A glutamate sits on one strand of this target, a Cyanovirin-N domain-containing protein from unclassified Betaproteobacteria, with a phenylalanine beside it and another on a nearby strand. The starting binder, a nanobody of 113 residues, met that mix of charge and hydrophobic surface mainly with its CDR2 loop.

Target sequence: MSNSLKISILSAIMLQIPCGHATDTNCKLTVNGGIGMNGACTFNAETGEFSDGLLKTACRSGMAECHPDDLEVIRGGVFGHIVAKDGTWEFCWNNGGYTEINECFEGLRREYSCWLKPHKVVFCVDQ

Starting nanobody: EVQLVESGGGVVQPGGSLRLSCVASRIKVSHVGIAWYRQTPGNQRDWLATIILSFFIKYADSVKGRFTVSRDNAKNTVYLQMNSLRPEDTALYYCRDLSSGYWGQGTLVTVSS

Predicted structure:
């Protein structure tokens, strides 16, 4: 019953979201009581991917023209994804990583605009 | 420990297209940045494209507009779609996991009439 209801509710919600592109919105994220995000973000409802848009690259050499070996991510921002997994939700984020996701939580529940695991993660996306 | 396997290379005429695949194991392509490179004999590897999540995609000027990178998380695969191929695109093509620095063994693309 609950999986069927969750699927029906999620299907209706996803049908209302614009297709084809991530949307600019607002995100709130707390992890273990610490604030990870609170403000403008981009969220792709089809993939569950999110970003605060602050990932930045620069040339290691500092020169205007950059060889590929000198190109590096100098600020990762906050990014990750929230995806359905085994009847619940999995939240993964970079947790300070520049080019990689470093931390995942399983067993989140969806409640309206938020996904949560008590005392671990609260992730909300304005809709 | 990280393993990347490129495939999809072959011989194609100028103006043709190929789709390369980079299949990963012991990492999730949804969790790391992946980049494509190519190499001709006697030269260093040239960077072509980078993908981190669906939001950060960057291309070298030499391939912008002709090559497209994409990802299929369910298959743990990153693709390089190569269109309007030219003889100078003949090379050994590699993918690289940016978090570990590991390289695949490469797949050969030959563009010739």
């Amino acid at each position: 019953m609950s999986n069927s209801l969750k699927i029906s509710i999620l299907s209706a919600i996803m049908l209302q979201i614009p297709c084809g592109h991530a949307t600019d919105t607002n995100c709130k994220l707390t992890v273990n009581g610490g604030i990870g995000m609170n403000g403008a973000c981009t969220f792709n409802a089809e993939t569950g991917e999110f970003s605060d848009g602050l990932l930045k690259t620069a040339c290691r050499s500092g020169m205007a023209e950059c060889h590929p070996d000198d190109l590096e991510v100098i600020r990762g921002g906050v990014f990750g994804h929230i995806v359905a997994k085994d009847g619940t939700w999995e939240f993964c984020w970079n947790n300070g990583g520049y080019t990689e996701i470093n931390e995942c939580f399983e067993g989140l529940r969806r409640e309206y605009s938020c996904w949560l695991k008590p005392h671990k993660v609260v992730f909300c996306v304005d809709q | 420990e990280v393993q990347l396997v490129e495939s999809g290379g072959g011989v194609v005429q100028p103006g043709g297209s190929l789709r390369l695949s980079c299949v990963a194991s012991r990492i999730k392509v949804s969790h790391v940045g992946i980049a494509w490179y190519r190499q001709t004999p006697g030269n260093q590897r040239d960077w072509l494209a980078t993908i981190i999540l669906s939001f950060f995609i960057k291309y070298a000027d030499s391939v912008k507009g002709r090559f497209t990178v994409s990802r299929d998380n369910a298959k743990n695969t990153v693709y390089l779609q190569m269109n309007s191929l030219r003889p100078e695109d003949t090379a050994l093509y590699y993918c690289r996991d940016l978090s570990s620095g590991y390289w695949g063994q490469g797949t050969l693309v030959t563009v010739s009439s």

The glutamate is the target's E49, and positions are counted straight along each chain, with no antibody numbering scheme. All structures and binding outcomes here were computed, not measured. Each variant was built on the best design so far, called the reference, and compared with it.

## F55->R

The binder's F55, in CDR2, lay against the target's A22, E49, F50 and S51. Set against the starting design, F55->R gave a predicted loss in affinity.

The complex no longer had a reliable pose. Arginine might seem a natural partner for the target's E49, but this patch probably suited a flat, nonpolar ring better than a flexible, charged chain.

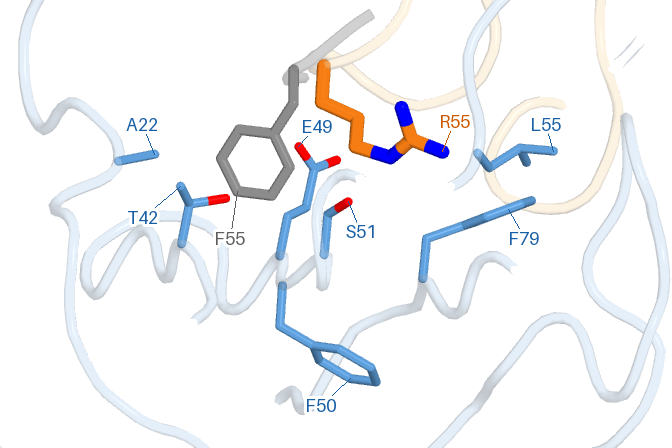
F55->R near the target's A22, E49, F50 and S51, with the old side chain gray, the new one orange and target residues blue. Each close-up shows one of several predicted models, with close polar atoms joined by dashes; the text goes by what most predictions agree on, which may be fewer bonds.

## F56->I/K58->A

Also in CDR2, F56 rested on the target's L55 and T57, while K58 only grazed T57. There was reason to expect that F56->I/K58->A made binding stronger, and it became the reference.

The new isoleucine kept the contact with the target's L55, and the alanine settled against T57. Smaller side chains may have allowed a closer fit, though neither replacement was tested alone.

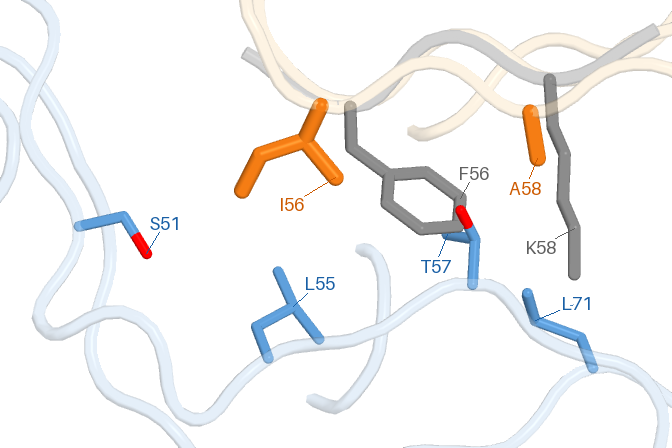
F56->I/K58->A with the target's S51, L55, T57 and L71.

## H31->F/L53->N/R96->M

H31 in CDR1 lay against the target's I101 and shared a backbone hydrogen bond with it. L53 in CDR2 pressed on the target's E49 and F79, and R96 in CDR3 brushed P68. H31->F/L53->N/R96->M was likely to be very detrimental to binding.

No dependable pose emerged. Polar asparagine would be a poor substitute for leucine against an aromatic ring, but the other replacements may have contributed.

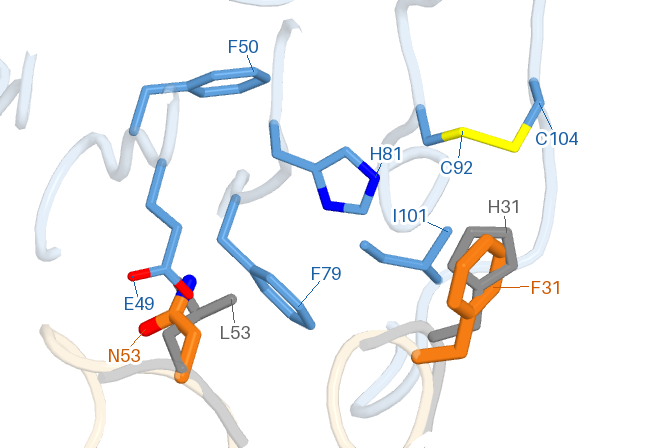
H31->F and L53->N near the target's E49, F79, H81 and I101.

## S30->F/Y59->L/R96->E

S30 in CDR1 lightly touched the target's H81 and I101, and R96 skimmed its P68. Y59, at the end of CDR2, had no lasting target contact. With S30->F/Y59->L/R96->E, predicted binding deteriorated sharply.

The binder could not be placed with confidence. Such faint original contacts did not explain so large a loss, and the added bulk or reversed charge may have disturbed the nanobody itself.

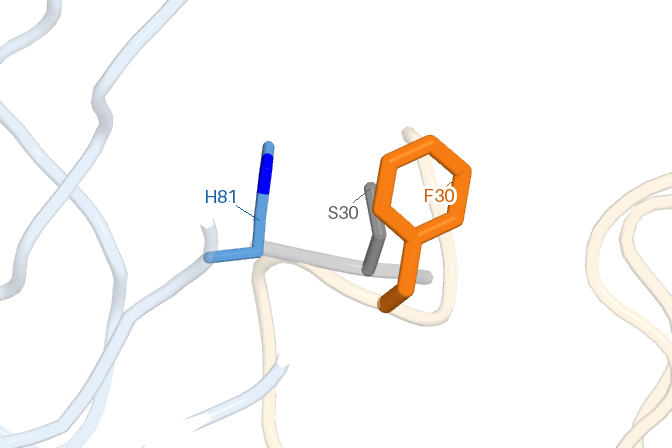
S30->F beside the target's H81.

## L53->Y/F55->K/S99->A

The binder's L53 covered the target's E49 and F79. Its F55 now reached the target's T42 and N44 as well as A22, E49, F50 and S51, and S99 in CDR3 leaned on the target's E100. L53->Y/F55->K/S99->A came out with a large computed loss in affinity.

The pose became uncertain. Lysine, like arginine before it, put a charge where the ring had been, while tyrosine enlarged another hydrophobic contact. Either could have spoiled the fit.

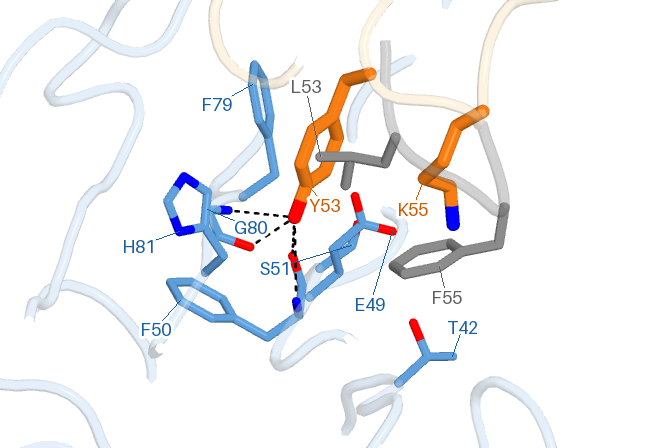
L53->Y and F55->K among the target's E49, F50, S51 and F79.

## L53->V/Y59->G/S99->D

This variant again altered L53, which sat on the target's E49 and F79, along with the noncontacting Y59 and with S99, next to the target's E100. L53->V/Y59->G/S99->D was expected to make binding much weaker.

No convincing complex formed. Valine has less reach than leucine, glycine loosens a backbone, and aspartate would bring a negative charge up to a glutamate. Their effects could not be separated.

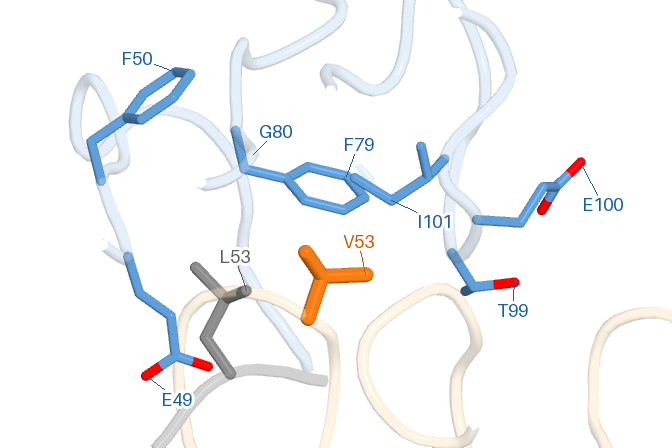
L53->V laid onto the reference pose, near the target's E49, F50 and F79.

## Y59->P

Here the only replacement was at the binder's Y59, which had no consistent contact with the target. Y59->P was likely to be highly detrimental to binding.

The model found no secure pose, and lost contacts could not account for that. Proline restricts the backbone and removes a hydrogen-bond donor. Since the leucine and glycine variants also fared badly, albeit alongside other changes, the tyrosine may have helped support CDR2.

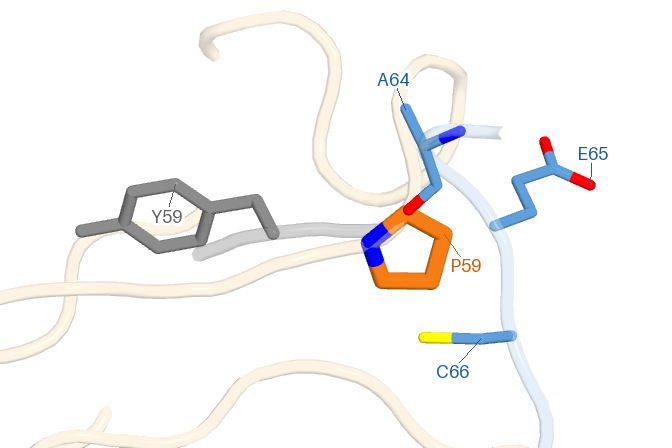
Y59->P laid onto the reference pose, with the target's A64, E65 and C66.

## I56->N/S99->L

The binder's I56 rested on the target's L55, a helix residue, and its S99 on the target's E100. Modelled binding fell steeply with I56->N/S99->L.

The binder's placement was unreliable. The pair put a polar amide against a leucine and a hydrophobic side chain against a glutamate, both plausible mismatches.

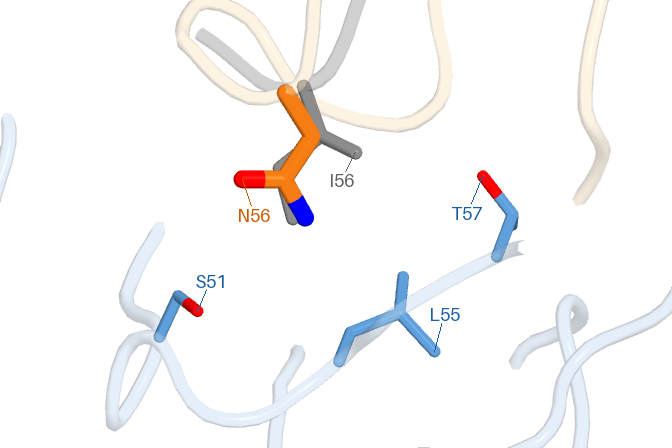
I56->N near the target's S51, L55 and T57.

## F55->Y/Y59->E

The binder's F55 spanned the target's strand surface around F50, while Y59 made no regular contact. Against the target, F55->Y/Y59->E showed a large predicted drop in affinity.

No pose could be trusted. Tyrosine adds only a hydroxyl to phenylalanine, which a snug site might not accept, but losing Y59 could have been enough by itself.

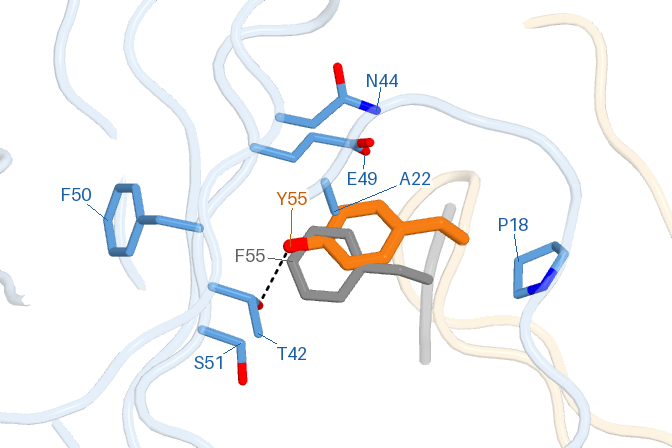
F55->Y with the target's A22, T42, N44, E49, F50 and S51.

## F55->T/I57->V

F55 supplied the broad contact around the target's F50, and the binder's I57, also in CDR2, just reached the target's T57. There was reason to expect far weaker binding from F55->T/I57->V.

The complex was poorly defined. Threonine cannot cover the area of an aromatic ring, which made it a likelier cause than the small trim from isoleucine to valine.

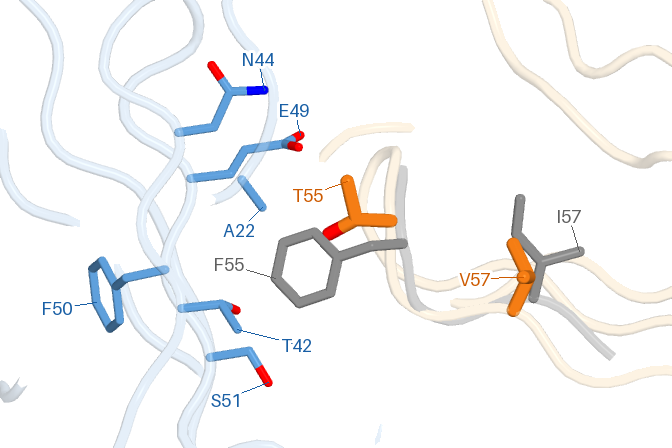
F55->T/I57->V near the target's A22, T42, E49, F50 and S51.

## S99->A

This variant removed just the hydroxyl from the binder's S99, which lay against the target's E100. S99->A was likely neutral for binding, and the reference stayed as it was.

Alanine kept the contact with E100, although the binder's I52 lost touch with the target's T99. The hydroxyl seemed dispensable here, which suggested that the earlier L53->Y/F55->K/S99->A variant had suffered from its CDR2 changes.

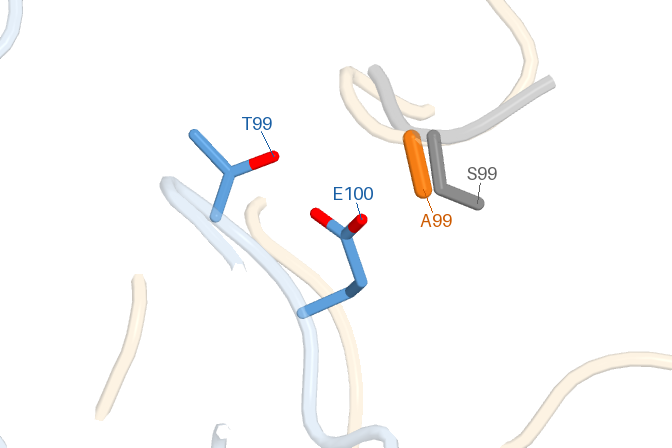
S99->A beside the target's T99 and E100.

## S30->T/S54->N

S30 made only glancing contact with the target's H81 and I101. S54 in CDR2 hydrogen-bonded to the target's N44 and E49, with a further bond to E49 from its backbone. Under S30->T/S54->N, computed binding deteriorated badly.

There was no credible pose. Asparagine can make hydrogen bonds too, but its extra length may have misplaced them. A contribution from the threonine could not be excluded.

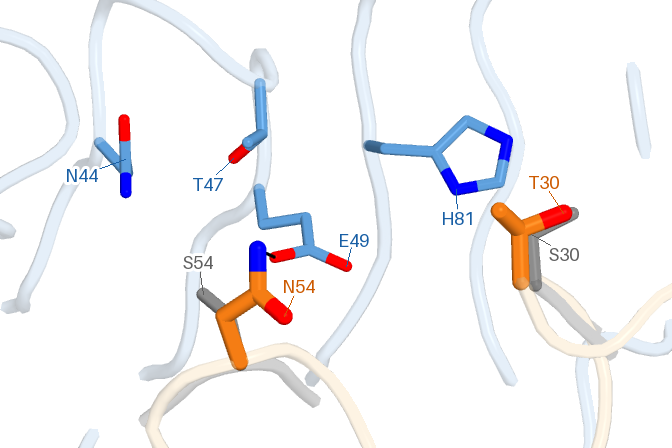
S30->T/S54->N with the target's N44, T47, E49 and H81.

## L53->Y

The binder's L53, nestled against the target's E49 and F79, was now replaced on its own. L53->Y produced a large loss in predicted affinity.

This was enough to leave the pose unresolved. A rigid ring with a polar tip probably did not fit the space. Together with the asparagine and valine variants, which carried other changes, it suggested a preference for leucine's particular size and shape.

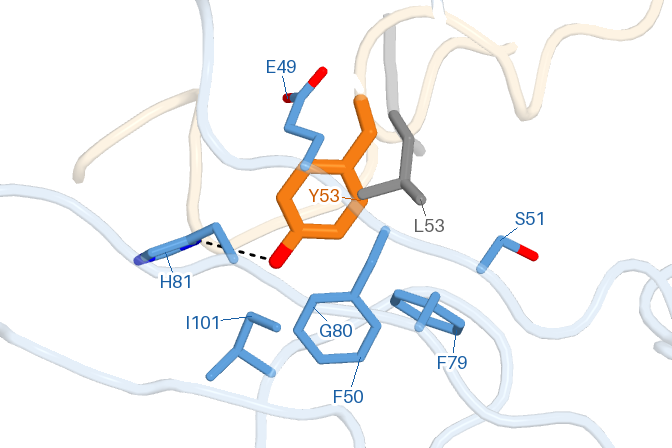
L53->Y among the target's E49, F50, F79, G80 and H81.

## V32->R

V32 in CDR1 sat just within reach of the target's T99 and E100. V32->R was expected to make binding stronger, and it was carried forward as the new reference.

The arginine also touched those residues only lightly, so direct contacts did not explain the gain. A positive charge near the target's E100 may have supplied a longer-range attraction.

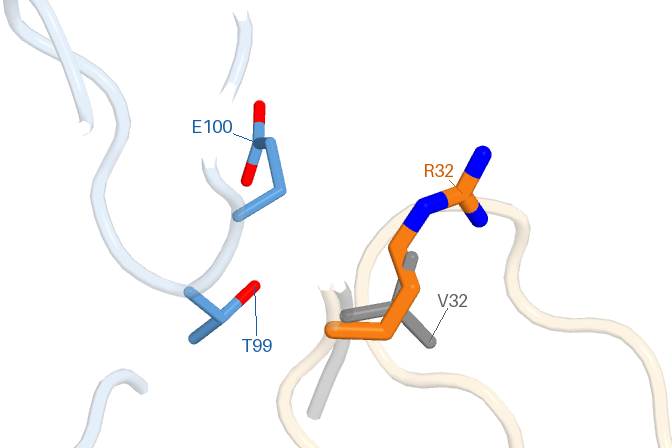
V32->R near the target's T99 and E100.

## F55->Y/L98->F/S99->G

The binder's F55 still covered the patch around the target's F50. In CDR3, L98 lay on the target's T99 and S99 on its E100. F55->Y/L98->F/S99->G was likely to harm binding severely.

No well-defined complex resulted. Tyrosine at binder position 55 had now appeared in two poor variants, but never alone, and a bulkier, more flexible CDR3 could also have been responsible.

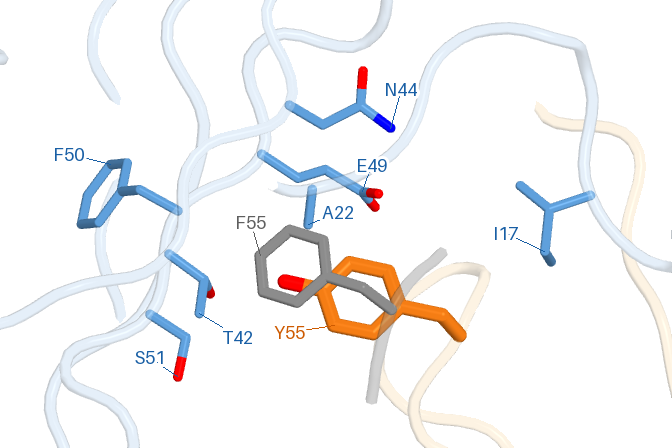
F55->Y near the target's A22, T42, N44, E49, F50 and S51.

## S54->R

The binder's S54 was hydrogen-bonded to the target's N44 and E49. With S54->R, predicted binding deteriorated relative to the reference.

Arginine kept the backbone bond to the target's E49, formed a salt bridge with it and lay against T47. The binder's I52 also gained contact with the target's L55. Yet the serine's bond to N44 was gone. The binder's framework R71 had paired with E49 from the start, so another positive charge may have offered less than a well-placed hydroxyl.

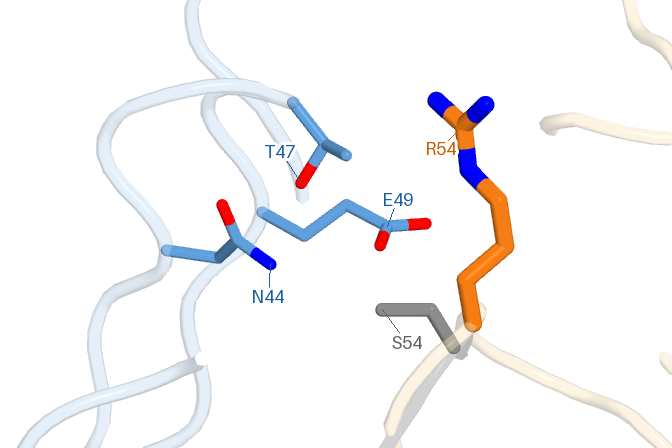
S54->R with the target's N44, T47 and E49.

## I52->V/S54->E/L98->I

I52 in CDR2 touched the target's T57, F79 and T99. S54 bonded to the target's N44 and E49, and L98 rested on its T99. I52->V/S54->E/L98->I gave a computed loss in affinity.

Valine held only the target's F79, and the new isoleucine contacted L71 instead of T99. Glutamate kept the backbone bond to the target's E49 but lost the side-chain bonds and set like charges together. The binder's R32 gained contact with the target's E100, and its S99 a hydrogen bond to T99, while the binder's G33 lost its backbone bond to T99. The losses apparently outweighed the gains.

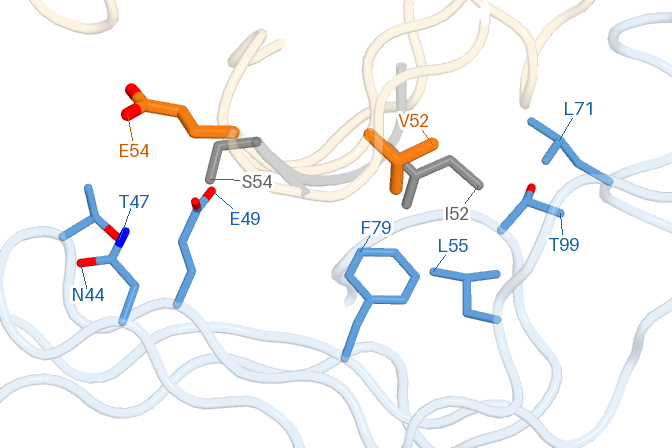
I52->V and S54->E near the target's N44, E49, F79 and T99.

## I52->L/I56->L/A58->R

Within CDR2, I52 lay against the target's T57, F79 and T99, I56 against its L55, and A58 against its T57. There was reason to expect stronger binding from I52->L/I56->L/A58->R, which became the reference.

The pose shifted. L52 kept the target's F79 and T99, L56 merely brushed S51, and R58 took over the contact with the target's L55, perhaps through the nonpolar stem of its side chain. This rearrangement may have seated the loop better, but no single replacement could be credited.

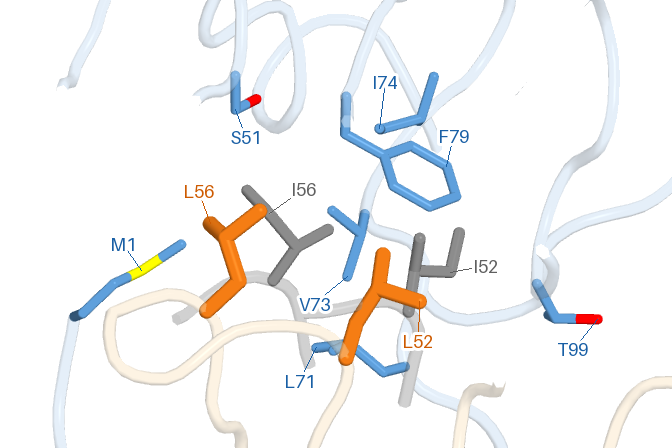
I52->L and I56->L with the target's S51, L71, F79 and T99.

## T50->I/S54->R

T50 in CDR2 rested on the target's L71, and S54 retained its hydrogen bonds to the target's N44 and E49. T50->I/S54->R was likely detrimental to binding.

The pose moved again, and the isoleucine met the target's T57 instead of L71. Arginine lay against the target's T47 and E49, with a salt bridge and backbone bond to E49 but no bond to N44. As when it was tried alone, the salt bridge did not appear to make up for the serine.

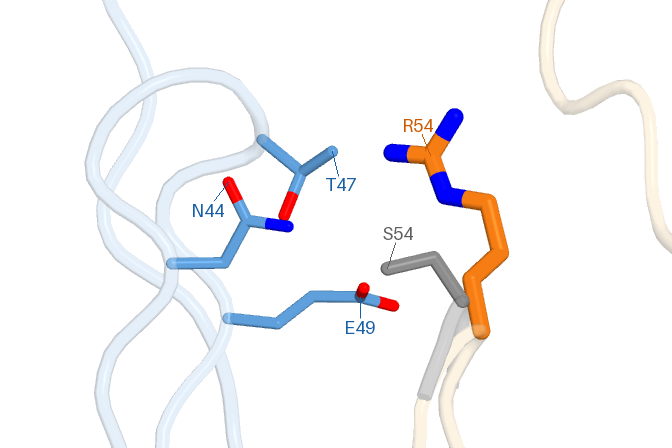
S54->R beside the target's N44, T47 and E49.

## What the target wants

The best design overall came from I52->L/I56->L/A58->R and differed from the start by V32->R/I52->L/F56->L/K58->R. It had a confidently modelled interface and far better predicted binding than the starting nanobody.

Final nanobody: EVQLVESGGGVVQPGGSLRLSCVASRIKVSHRGIAWYRQTPGNQRDWLATILLSFLIRYADSVKGRFTVSRDNAKNTVYLQMNSLRPEDTALYYCRDLSSGYWGQGTLVTVSS

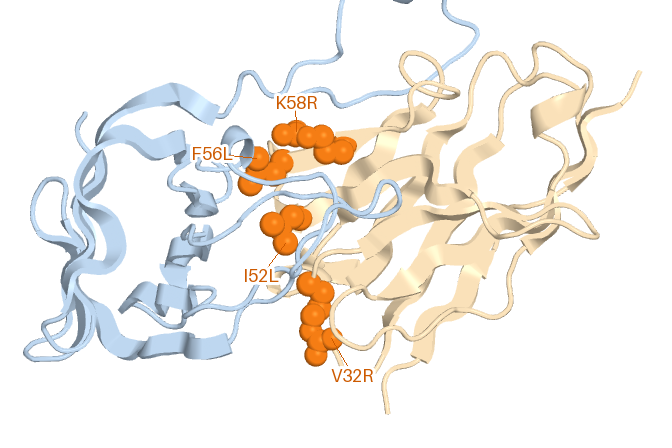
The whole final complex, with the target pale blue, the binder pale orange and side chains that differ from the start as orange spheres.

The predictions favored keeping the binder's L53, S54 and F55 together: a leucine against the target's E49 and F79, a small hydroxyl bonding to N44 and E49, and a plain aromatic ring on the strand surface around F50. The binder's R71 completed this core with its salt bridge to E49.

Along the target's loop from T99 to I101, the favored design held backbone hydrogen bonds through H31 and G33. Arginine suited binder position 32, and in the final model it formed a salt bridge with the target's E100. The binder's S99 also hydrogen-bonded to E100, although alanine had been tolerated there earlier. Binder positions 52, 56 and 58 allowed more change, ending with leucines at 52 and 56 and an arginine at 58 lying on the target's L55.

The predictions argued against charge at binder position 55, tyrosine at 53, longer side chains at 54, and disturbing Y59 despite its lack of steady target contact. Positive charge was favored near the target's E100, whereas around E49 the models preferred the existing close fit to any added arginine or lysine.